The target was a MoaD/ThiS family protein from Alphaproteobacteria.

Target sequence: MKILFFGRLGETIGREIEHELPPQGCTVAELRAALAKTHGVLAAESVRACIDHEIAPETALVLPRHEVAFIPPLSGG

Starting minibinder sequence: SEEEERALAERLERYAQLGVELLLERGNVTAADVREEYEMMVAAFPPSHAKALRRAFVSVMRENGLGDLVEEALQ

Here is the predicted structure of the unmutated complex.
């Protein structure tokens, strides 16, 4: 599956990566934890996960057909 | 093709709408916040999508009452 990285995350990780996901999927929390092993910036809760263009909770199911994006918080005014 | 262009526009509009949701969730939205949201999207897509992205972002921002801010942010 492809995972997109917005803003400053893209500068650290790259605009997108390929990630292998089993057919049954995983939760957002499990995906974040797996990716954070290589990309520690993703561990921060302020980094939001998005499934198919909608913000997703940590308990949401991610499937191989989904488009996932990680979005950093706005830095403020 | 026209189908591919339409699909790209719809995809970019959905991400722009997500950006609006995040801006409004925070509240107290400024032109600087709008610019930062725009640039976060620019970083996520190839340069070849830049015109489509700008068009989608401006269109969605205007539809959501942020037209003056997006004009200021992207001037």
């Amino acid at each position: 599956m492809k995972i997109l990285f917005f803003g400053r995350l893209g500068e650290t990780i790259g605009r997108e990566i390929e990630h292998e996901l089993p057919p049954q999927g995983c939760t957002v929390a499990e995906l974040r934890a797996a990716l954070a092993k290589t990309h520690g910036v993703l561990a921060a809760e302020s980094v939001r996960a998005c499934i198919d263009h909608e913000i997703a909770p940590e308990t949401a199911l991610v499937l191989p057909r989904h488009e996932v994006a990680f979005i950093p918080p706005l830095s403020g005014g | 093709s026209e189908e591919e262009e339409r699909a790209l526009a719809e995809r970019l509009e959905r991400y722009a709408q997500l950006g609006v949701e995040l801006l409004l969730e925070r509240g107290n939205v400024t032109a600087a916040d709008v610019r930062e949201e725009y640039e976060m999207m620019v970083a996520a897509f190839p340069p070849s999508h830049a015109k489509a992205l700008r068009r989608a972002f401006v269109s969605v921002m205007r539809e959501n009452g942020l037209g003056d801010l997006v004009e200021e942010a992207l001037q």

Every structure and binding outcome described here was predicted by computation, and none was measured.

The first trial changed glutamate 21 to glutamine in the binder's first helix, where the glutamate had no steady contact with the target. Predicted affinity was essentially unchanged. The glutamine only grazed target Ile55, which suggests that the charge at this peripheral position mattered little in this setting. The starting design remained the baseline.

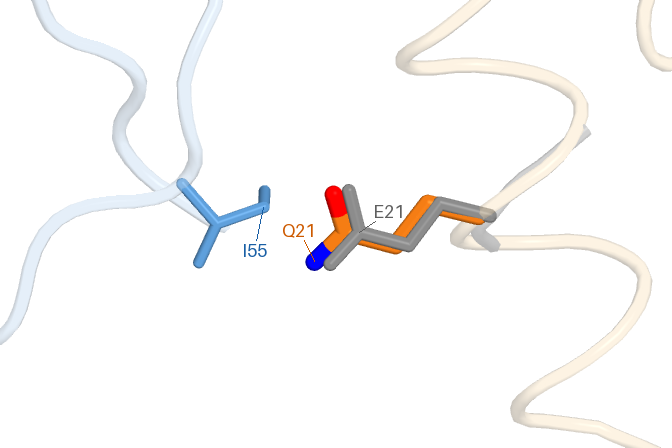
Glutamate 21 to glutamine beside target Ile55, with the old side chain gray, the new one orange and target residues blue. Dashes in these pictures mark polar contacts in a single prediction; some don't hold up in repeat predictions, and the text doesn't count them.

The second trial swapped methionine 40 to glutamine in the binder's second helix. The methionine lay against target Gly7, Pro72 and Leu74, and shared a backbone hydrogen bond with Gly7. Predicted binding was weaker, and the swap was dropped. Glutamine kept the Gly7 and Pro72 interactions but lost Leu74, probably because a polar amide is a poorer partner for leucine than methionine's greasy tip.

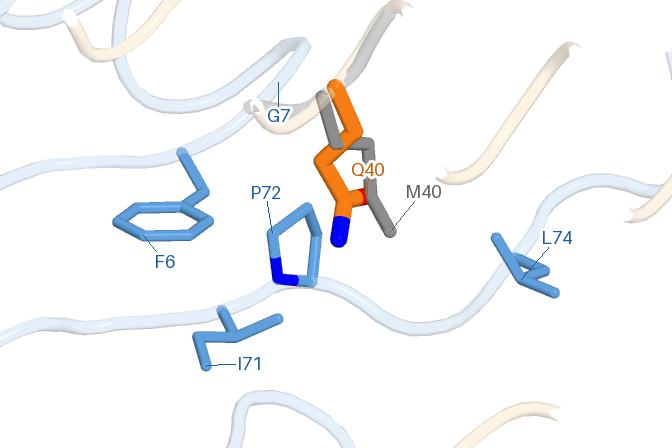
Methionine 40 to glutamine, with target Phe6, Gly7, Ile71, Pro72 and Leu74.

Next came leucine 18 to alanine in the first helix, where the leucine touched target Cys50, Ile55 and Ile71. The calculation favored the swap, and it entered the baseline. Alanine reached only Ile55, but binder Arg14 gained hydrogen bonds to target His53 and the Asp52 backbone. Binder Arg11 also settled against His53, while binder Arg26 lost its packing with target Gly76. The smaller side chain may have let this part of the helix sit more snugly.

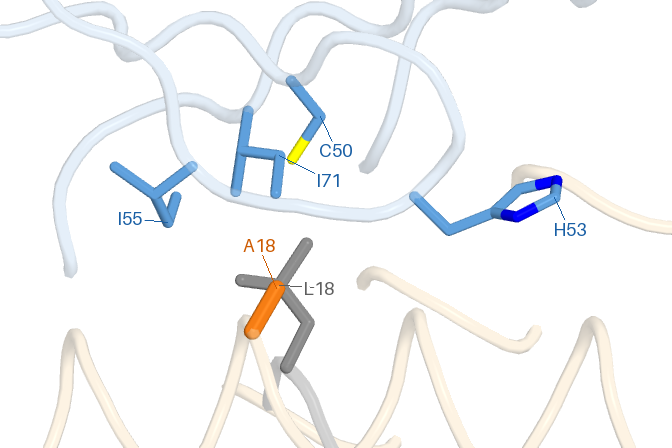
Leucine 18 to alanine, with target Cys50, His53, Ile55 and Ile71.

The fourth trial changed arginine 26 to lysine, farther along the first helix. In the baseline, this arginine rested on target Leu74 and hydrogen-bonded to the Gly76 backbone. Predicted affinity increased, and the lysine was carried forward alongside Ala18. It kept the Leu74 contact without the hydrogen bond. Elsewhere, binder Met40 gained target Ile71 and binder Phe45 lost target Phe6. These small shifts did not clearly explain the gain.

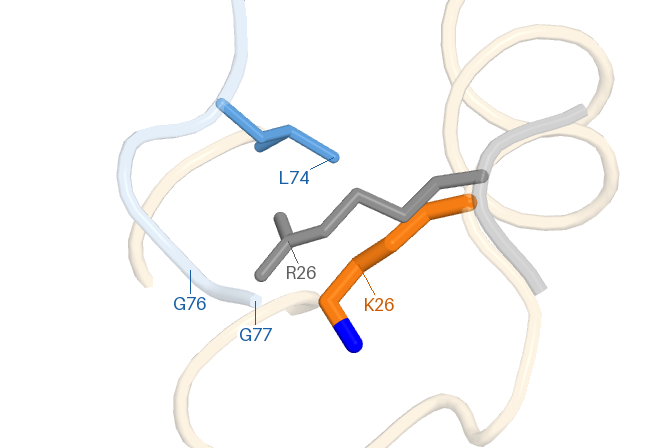
Arginine 26 to lysine, with target Leu74, Gly76 and Gly77.

The fifth trial took leucine 22 to alanine, at a first-helix position that nestled against target Arg48, Ile55 and Ile71. Predicted binding was far weaker, so the leucine stayed. The variant could not be placed on the target with confidence. Alanine was probably too short to cover the two isoleucines, whose nonpolar surfaces suit a larger hydrocarbon partner.

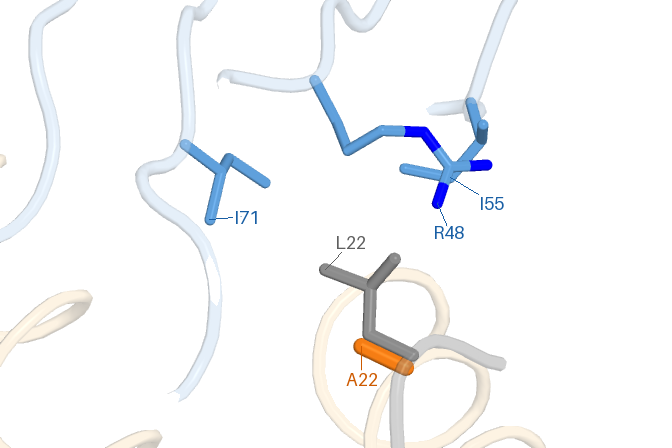
Leucine 22 to alanine, laid onto the baseline pose beside target Arg48, Ile55 and Ile71.

The sixth trial swapped alanine 18 to serine, adding a hydroxyl to the small side chain that touched target Ile55. The calculation strongly disfavored it, and the baseline kept alanine. No reliable binding arrangement emerged. A hydroxyl is costly to bury without a hydrogen-bond partner, and serine supports helices less well than alanine; either could have contributed.

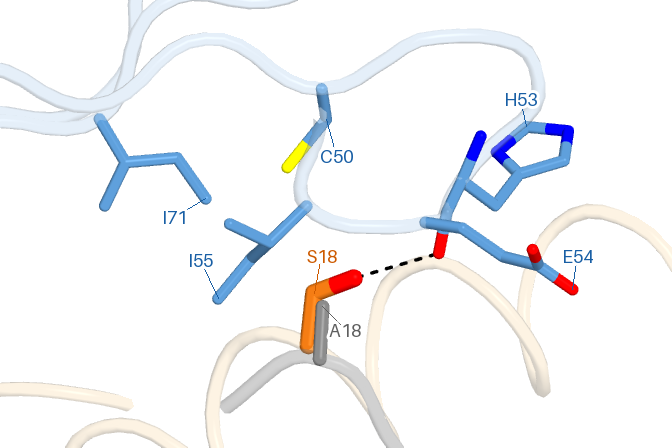
Alanine 18 to serine, with target Cys50, His53, Glu54, Ile55 and Ile71.

Tyrosine 15 to leucine followed. From the first helix, the tyrosine contacted target Phe6, Cys50, His53, Glu67 and Ala69, and hydrogen-bonded to Glu67. Predicted affinity decreased sharply, and the swap was discarded. The binder's placement became uncertain. Leucine is hydrophobic too, but it presumably could not replace a broad ring that spanned this patch while offering a hydroxyl to the glutamate.

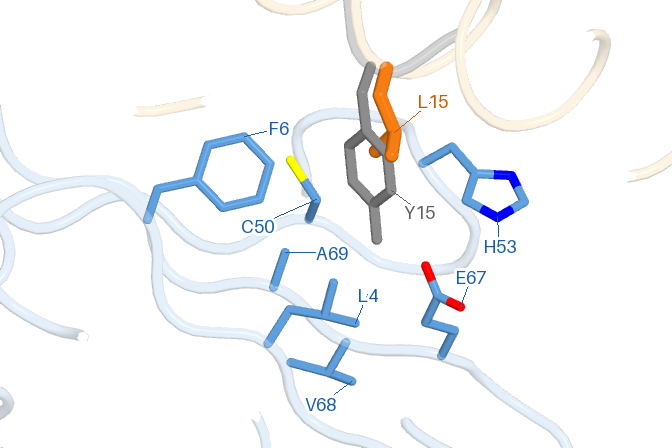
Tyrosine 15 to leucine, laid onto the baseline pose near target Phe6, Cys50, His53, Glu67 and Ala69.

The eighth trial changed proline 46 to valine in the loop after the second helix, where the proline only brushed target Arg15. Predicted binding was much weaker, and proline was retained. Valine brushed Arg15 just as lightly, while binder Tyr15 lost its contact with target Cys50. The contacts hardly accounted for so large an effect; proline's restricted backbone may have helped to shape the loop.

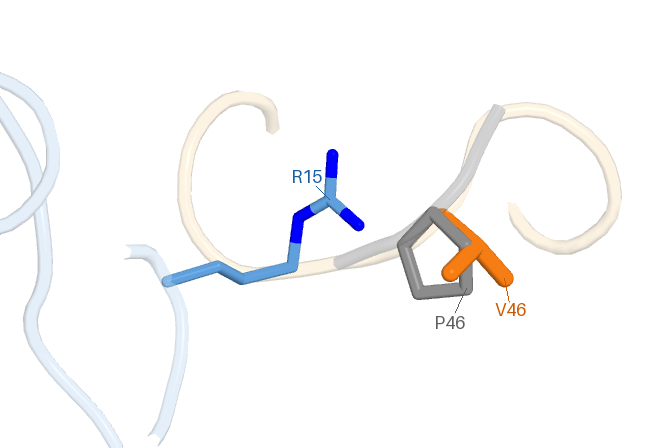
Proline 46 to valine beside target Arg15.

The ninth trial combined alanine 18 to glycine with glutamate 37 to aspartate. The alanine sat against target Ile55, and the glutamate, in the second helix, skimmed target Leu74. The pair was strongly disfavored by the calculation, and neither swap was kept. There was no dependable pose to inspect. Glycine removes the contacting methyl group and tends to loosen helices, which made it a plausible cause, but its effect could not be separated from the aspartate's.

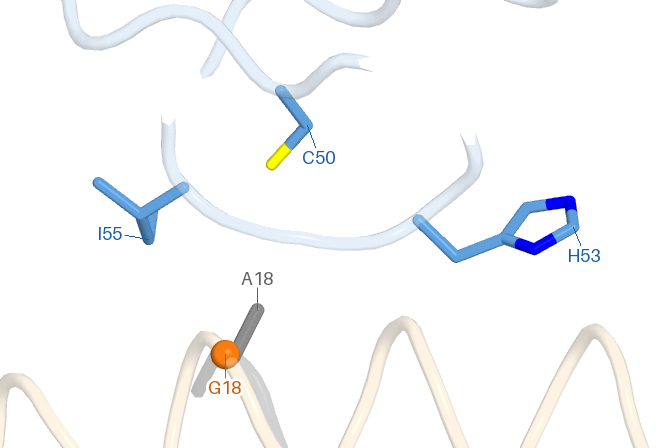
Alanine 18 to glycine, laid onto the baseline pose near target Cys50, His53 and Ile55.

The tenth trial swapped methionine 61 to histidine in the third helix, at a position with no lasting target contact. Predicted binding stayed about the same, and the baseline stood. Histidine likewise stayed off the target. Binder Asp33 and Glu37 picked up target Leu74, and binder Phe45 picked up target Phe6, while binder Met40 and Ala43 lost target Ile71 and Gly7, respectively. This reshuffling apparently had little net effect.

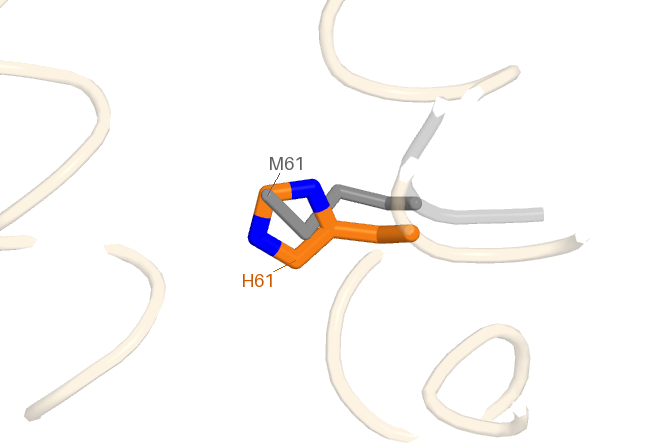
Methionine 61 to histidine, with no target residue near enough to draw.

Next was alanine 44 to asparagine, at the end of the second helix, where the alanine leaned on target Phe6. Predicted affinity decreased, and the swap was set aside. Asparagine still touched Phe6 and added hydrogen bonds to target Arg15 and the backbones of Phe5 and Gly7. However, binder Met40 lost its own backbone bond to Gly7 as it gained Phe6, binder Met41 left Phe6, and binder Tyr15 left target Cys50. The new bonds seem to have come at the expense of the existing fit.

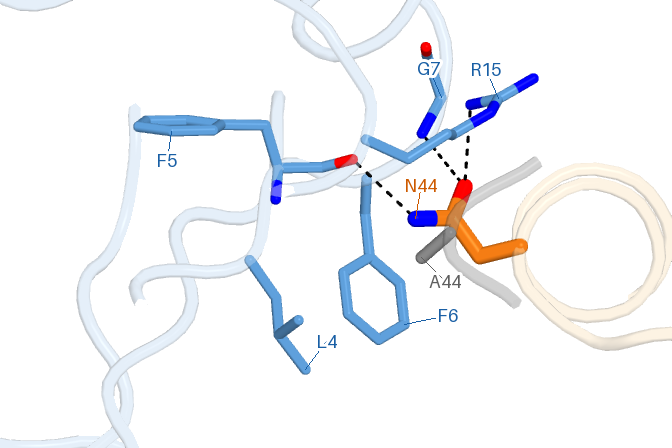
Alanine 44 to asparagine, with target Leu4, Phe5, Phe6, Gly7 and Arg15.

The twelfth trial changed leucine 22 to lysine, again at the position facing target Arg48, Ile55 and Ile71. The calculation disfavored this heavily, leaving the baseline as it was. The modelled complex was too uncertain to assign contacts. Lysine would have put a positive charge near an arginine and two nonpolar side chains. Together with the alanine result, this suggested a need for uncharged, hydrophobic bulk.

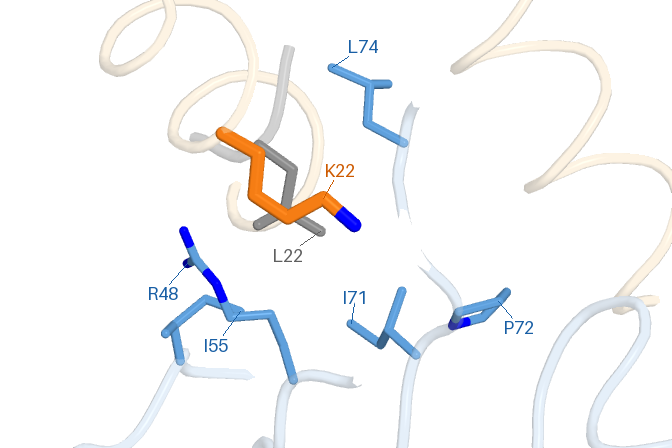
Leucine 22 to lysine, with target Arg48, Ile55, Ile71, Pro72 and Leu74.

The thirteenth trial took alanine 44 to tyrosine, replacing the methyl group that met target Phe6. Predicted binding was far weaker, and alanine stayed. The binder adopted a different pose, in which the tyrosine contacted target Leu4, Phe6, His53, Glu67 and Ala69, with hydrogen bonds to His53 and Glu67. This was largely the patch that binder Tyr15 had occupied. As with asparagine, the original arrangement probably had too little room for a larger residue.

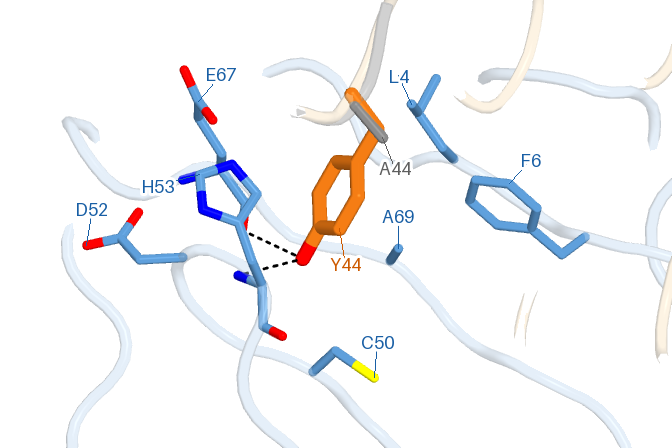
Alanine 44 to tyrosine, with the old binder laid onto the new pose near target Leu4, Phe6, His53, Glu67 and Ala69.

In the fourteenth trial, lysine 26 to tyrosine altered a first-helix contact with target Leu74. The swap was disfavored by the calculation and was not adopted. Tyrosine also lay against Leu74. Binder Asp33 and Phe45 gained contacts and Met40 and Ala43 lost some, but the same shifts had accompanied the neutral swap at position 61, so they left the preference for lysine unexplained.

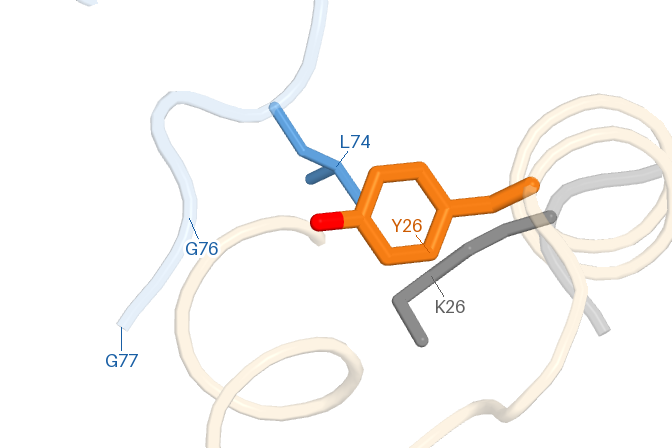
Lysine 26 to tyrosine, with target Leu74, Gly76 and Gly77.

The fifteenth trial swapped arginine 14 to histidine in the first helix, where the arginine lay along target His53. Predicted affinity decreased steeply, and the arginine was kept. The variant found no trustworthy position on the target. Histidine is shorter and mostly uncharged, so it may have been a poor match for a target loop in which acidic Asp52 and Glu54 flank His53.

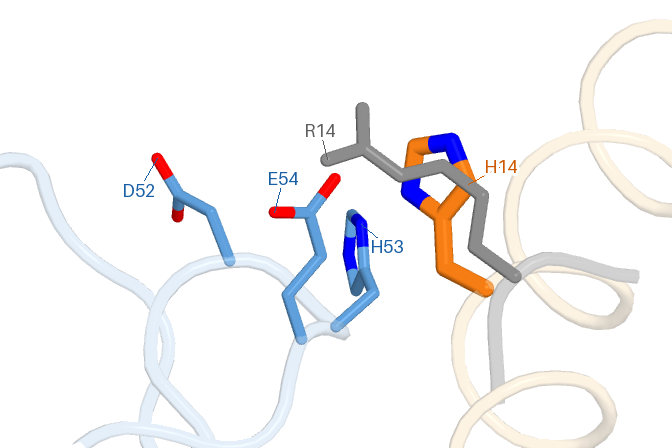
Arginine 14 to histidine, laid onto the baseline pose beside target Asp52, His53 and Glu54.

Arginine 14 to tyrosine then put a larger ring at the same contact with target His53. Predicted binding was much weaker, and the baseline did not change. The pose was again unresolved. Aromatic bulk was apparently no substitute for arginine's flexible reach and positive charge.

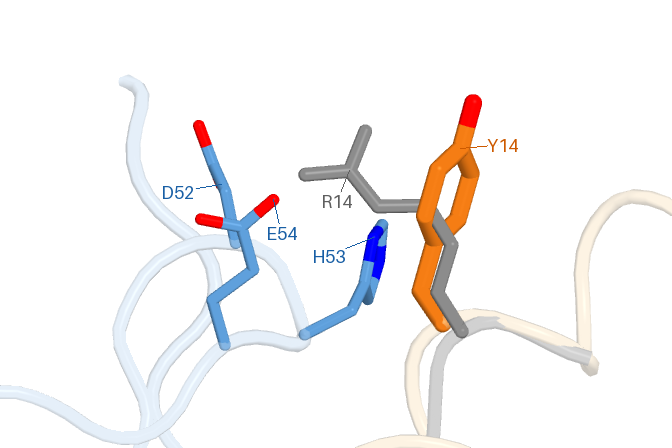
Arginine 14 to tyrosine, laid onto the baseline pose beside target Asp52, His53 and Glu54.

The seventeenth trial changed arginine 14 to glutamate, reversing the charge next to target His53. The calculation strongly disfavored the swap, which was dropped. No convincing complex was obtained. Repulsion from target Asp52 and Glu54 may have contributed, although the loss of arginine's long, positive side chain was common to all three replacements.

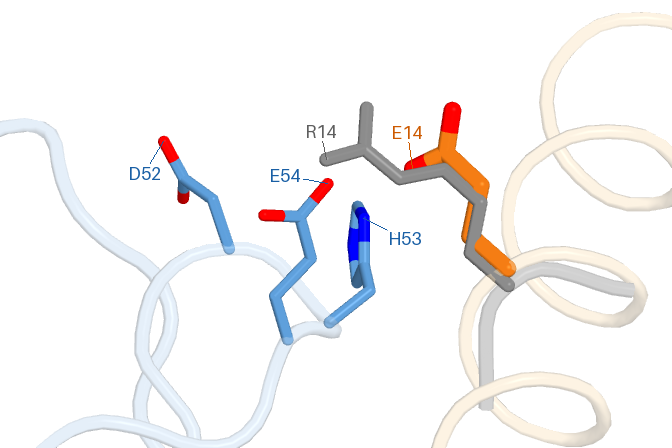
Arginine 14 to glutamate, laid onto the baseline pose beside target Asp52, His53 and Glu54.

The eighteenth trial took proline 46 to tyrosine, at the loop position that lightly touched target Arg15. Predicted affinity decreased greatly, so proline remained. Tyrosine actually made fuller contact with Arg15. Since valine had also fared poorly, proline's value probably lay in its effect on the binder's backbone more than in what it touched.

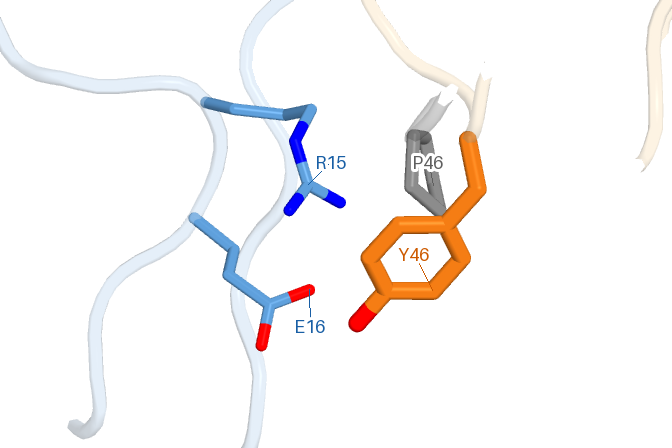
Proline 46 to tyrosine, with target Arg15 and Glu16.

The nineteenth trial paired glutamate 21 to glutamine with glutamate 37 to arginine. In the baseline, these glutamates made only glancing contact with target Ile55 and Leu74, respectively. Predicted binding was far stronger, and both swaps joined the baseline. The glutamine settled onto Ile55, while the arginine lay against Leu74 and hydrogen-bonded to the backbone of target Pro72. Binder Asp33 and Met40 also gained Leu74, though Met40 lost target Ile71.

Arginine can offer both a hydrocarbon stem to a leucine and a hydrogen-bond donor to a backbone carbonyl, which may explain its fit. The glutamine swap had been neutral alone, but that was in the starting design, and the arginine was never tried alone, so the credit belonged to the pair.

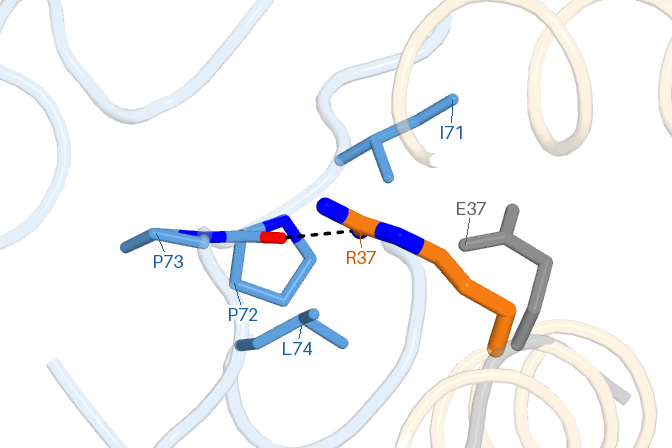
Glutamate 37 to arginine, with target Ile71, Pro72, Pro73 and Leu74.

That design was the best overall, with a confidently modelled interface and far stronger predicted binding than the start. It carried leucine 18 to alanine, glutamate 21 to glutamine, arginine 26 to lysine and glutamate 37 to arginine.

Final minibinder sequence: SEEEERALAERLERYAQAGVQLLLEKGNVTAADVRERYEMMVAAFPPSHAKALRRAFVSVMRENGLGDLVEEALQ

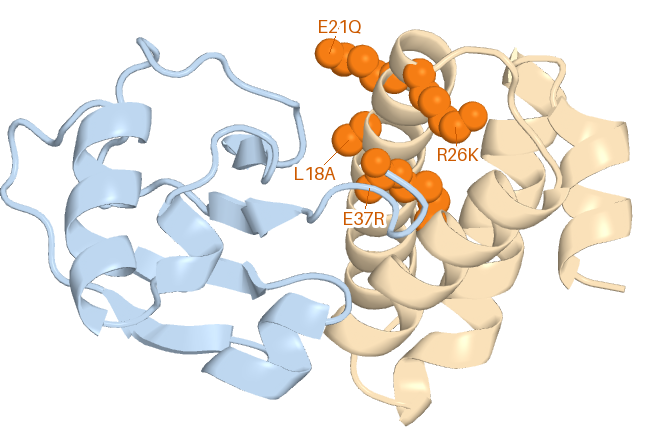
The final complex, with the target pale blue, the binder pale orange and the side chains that differ from the start as orange spheres.

Overall, the predictions favored a binder whose first helix offered an arginine at 14 to the target's Asp52–Glu54 loop, a tyrosine at 15 to the patch around target Phe6, His53 and Glu67, and a hydrophobic leucine at 22 to target Ile55 and Ile71. They preferred a small, nonpolar alanine at binder position 18, and lysine over arginine or tyrosine at 26. Salt bridges from binder Arg11 to target Glu67 and from binder Glu25 to target Arg48 were present in both the starting and final designs, but went untested.

On the second helix, the predictions favored a nonpolar methionine at 40 against target Gly7, Pro72 and Leu74, and a compact alanine at 44 against target Phe6. They also favored arginine at 37, reaching target Pro72 and Leu74, when combined with glutamine at 21 on the first helix. They disfavored replacing binder Arg14, Tyr15 or the loop's Pro46, shrinking position 22, putting polar groups at 18, 22 or 40, and enlarging position 44, even when the larger residue made new hydrogen bonds.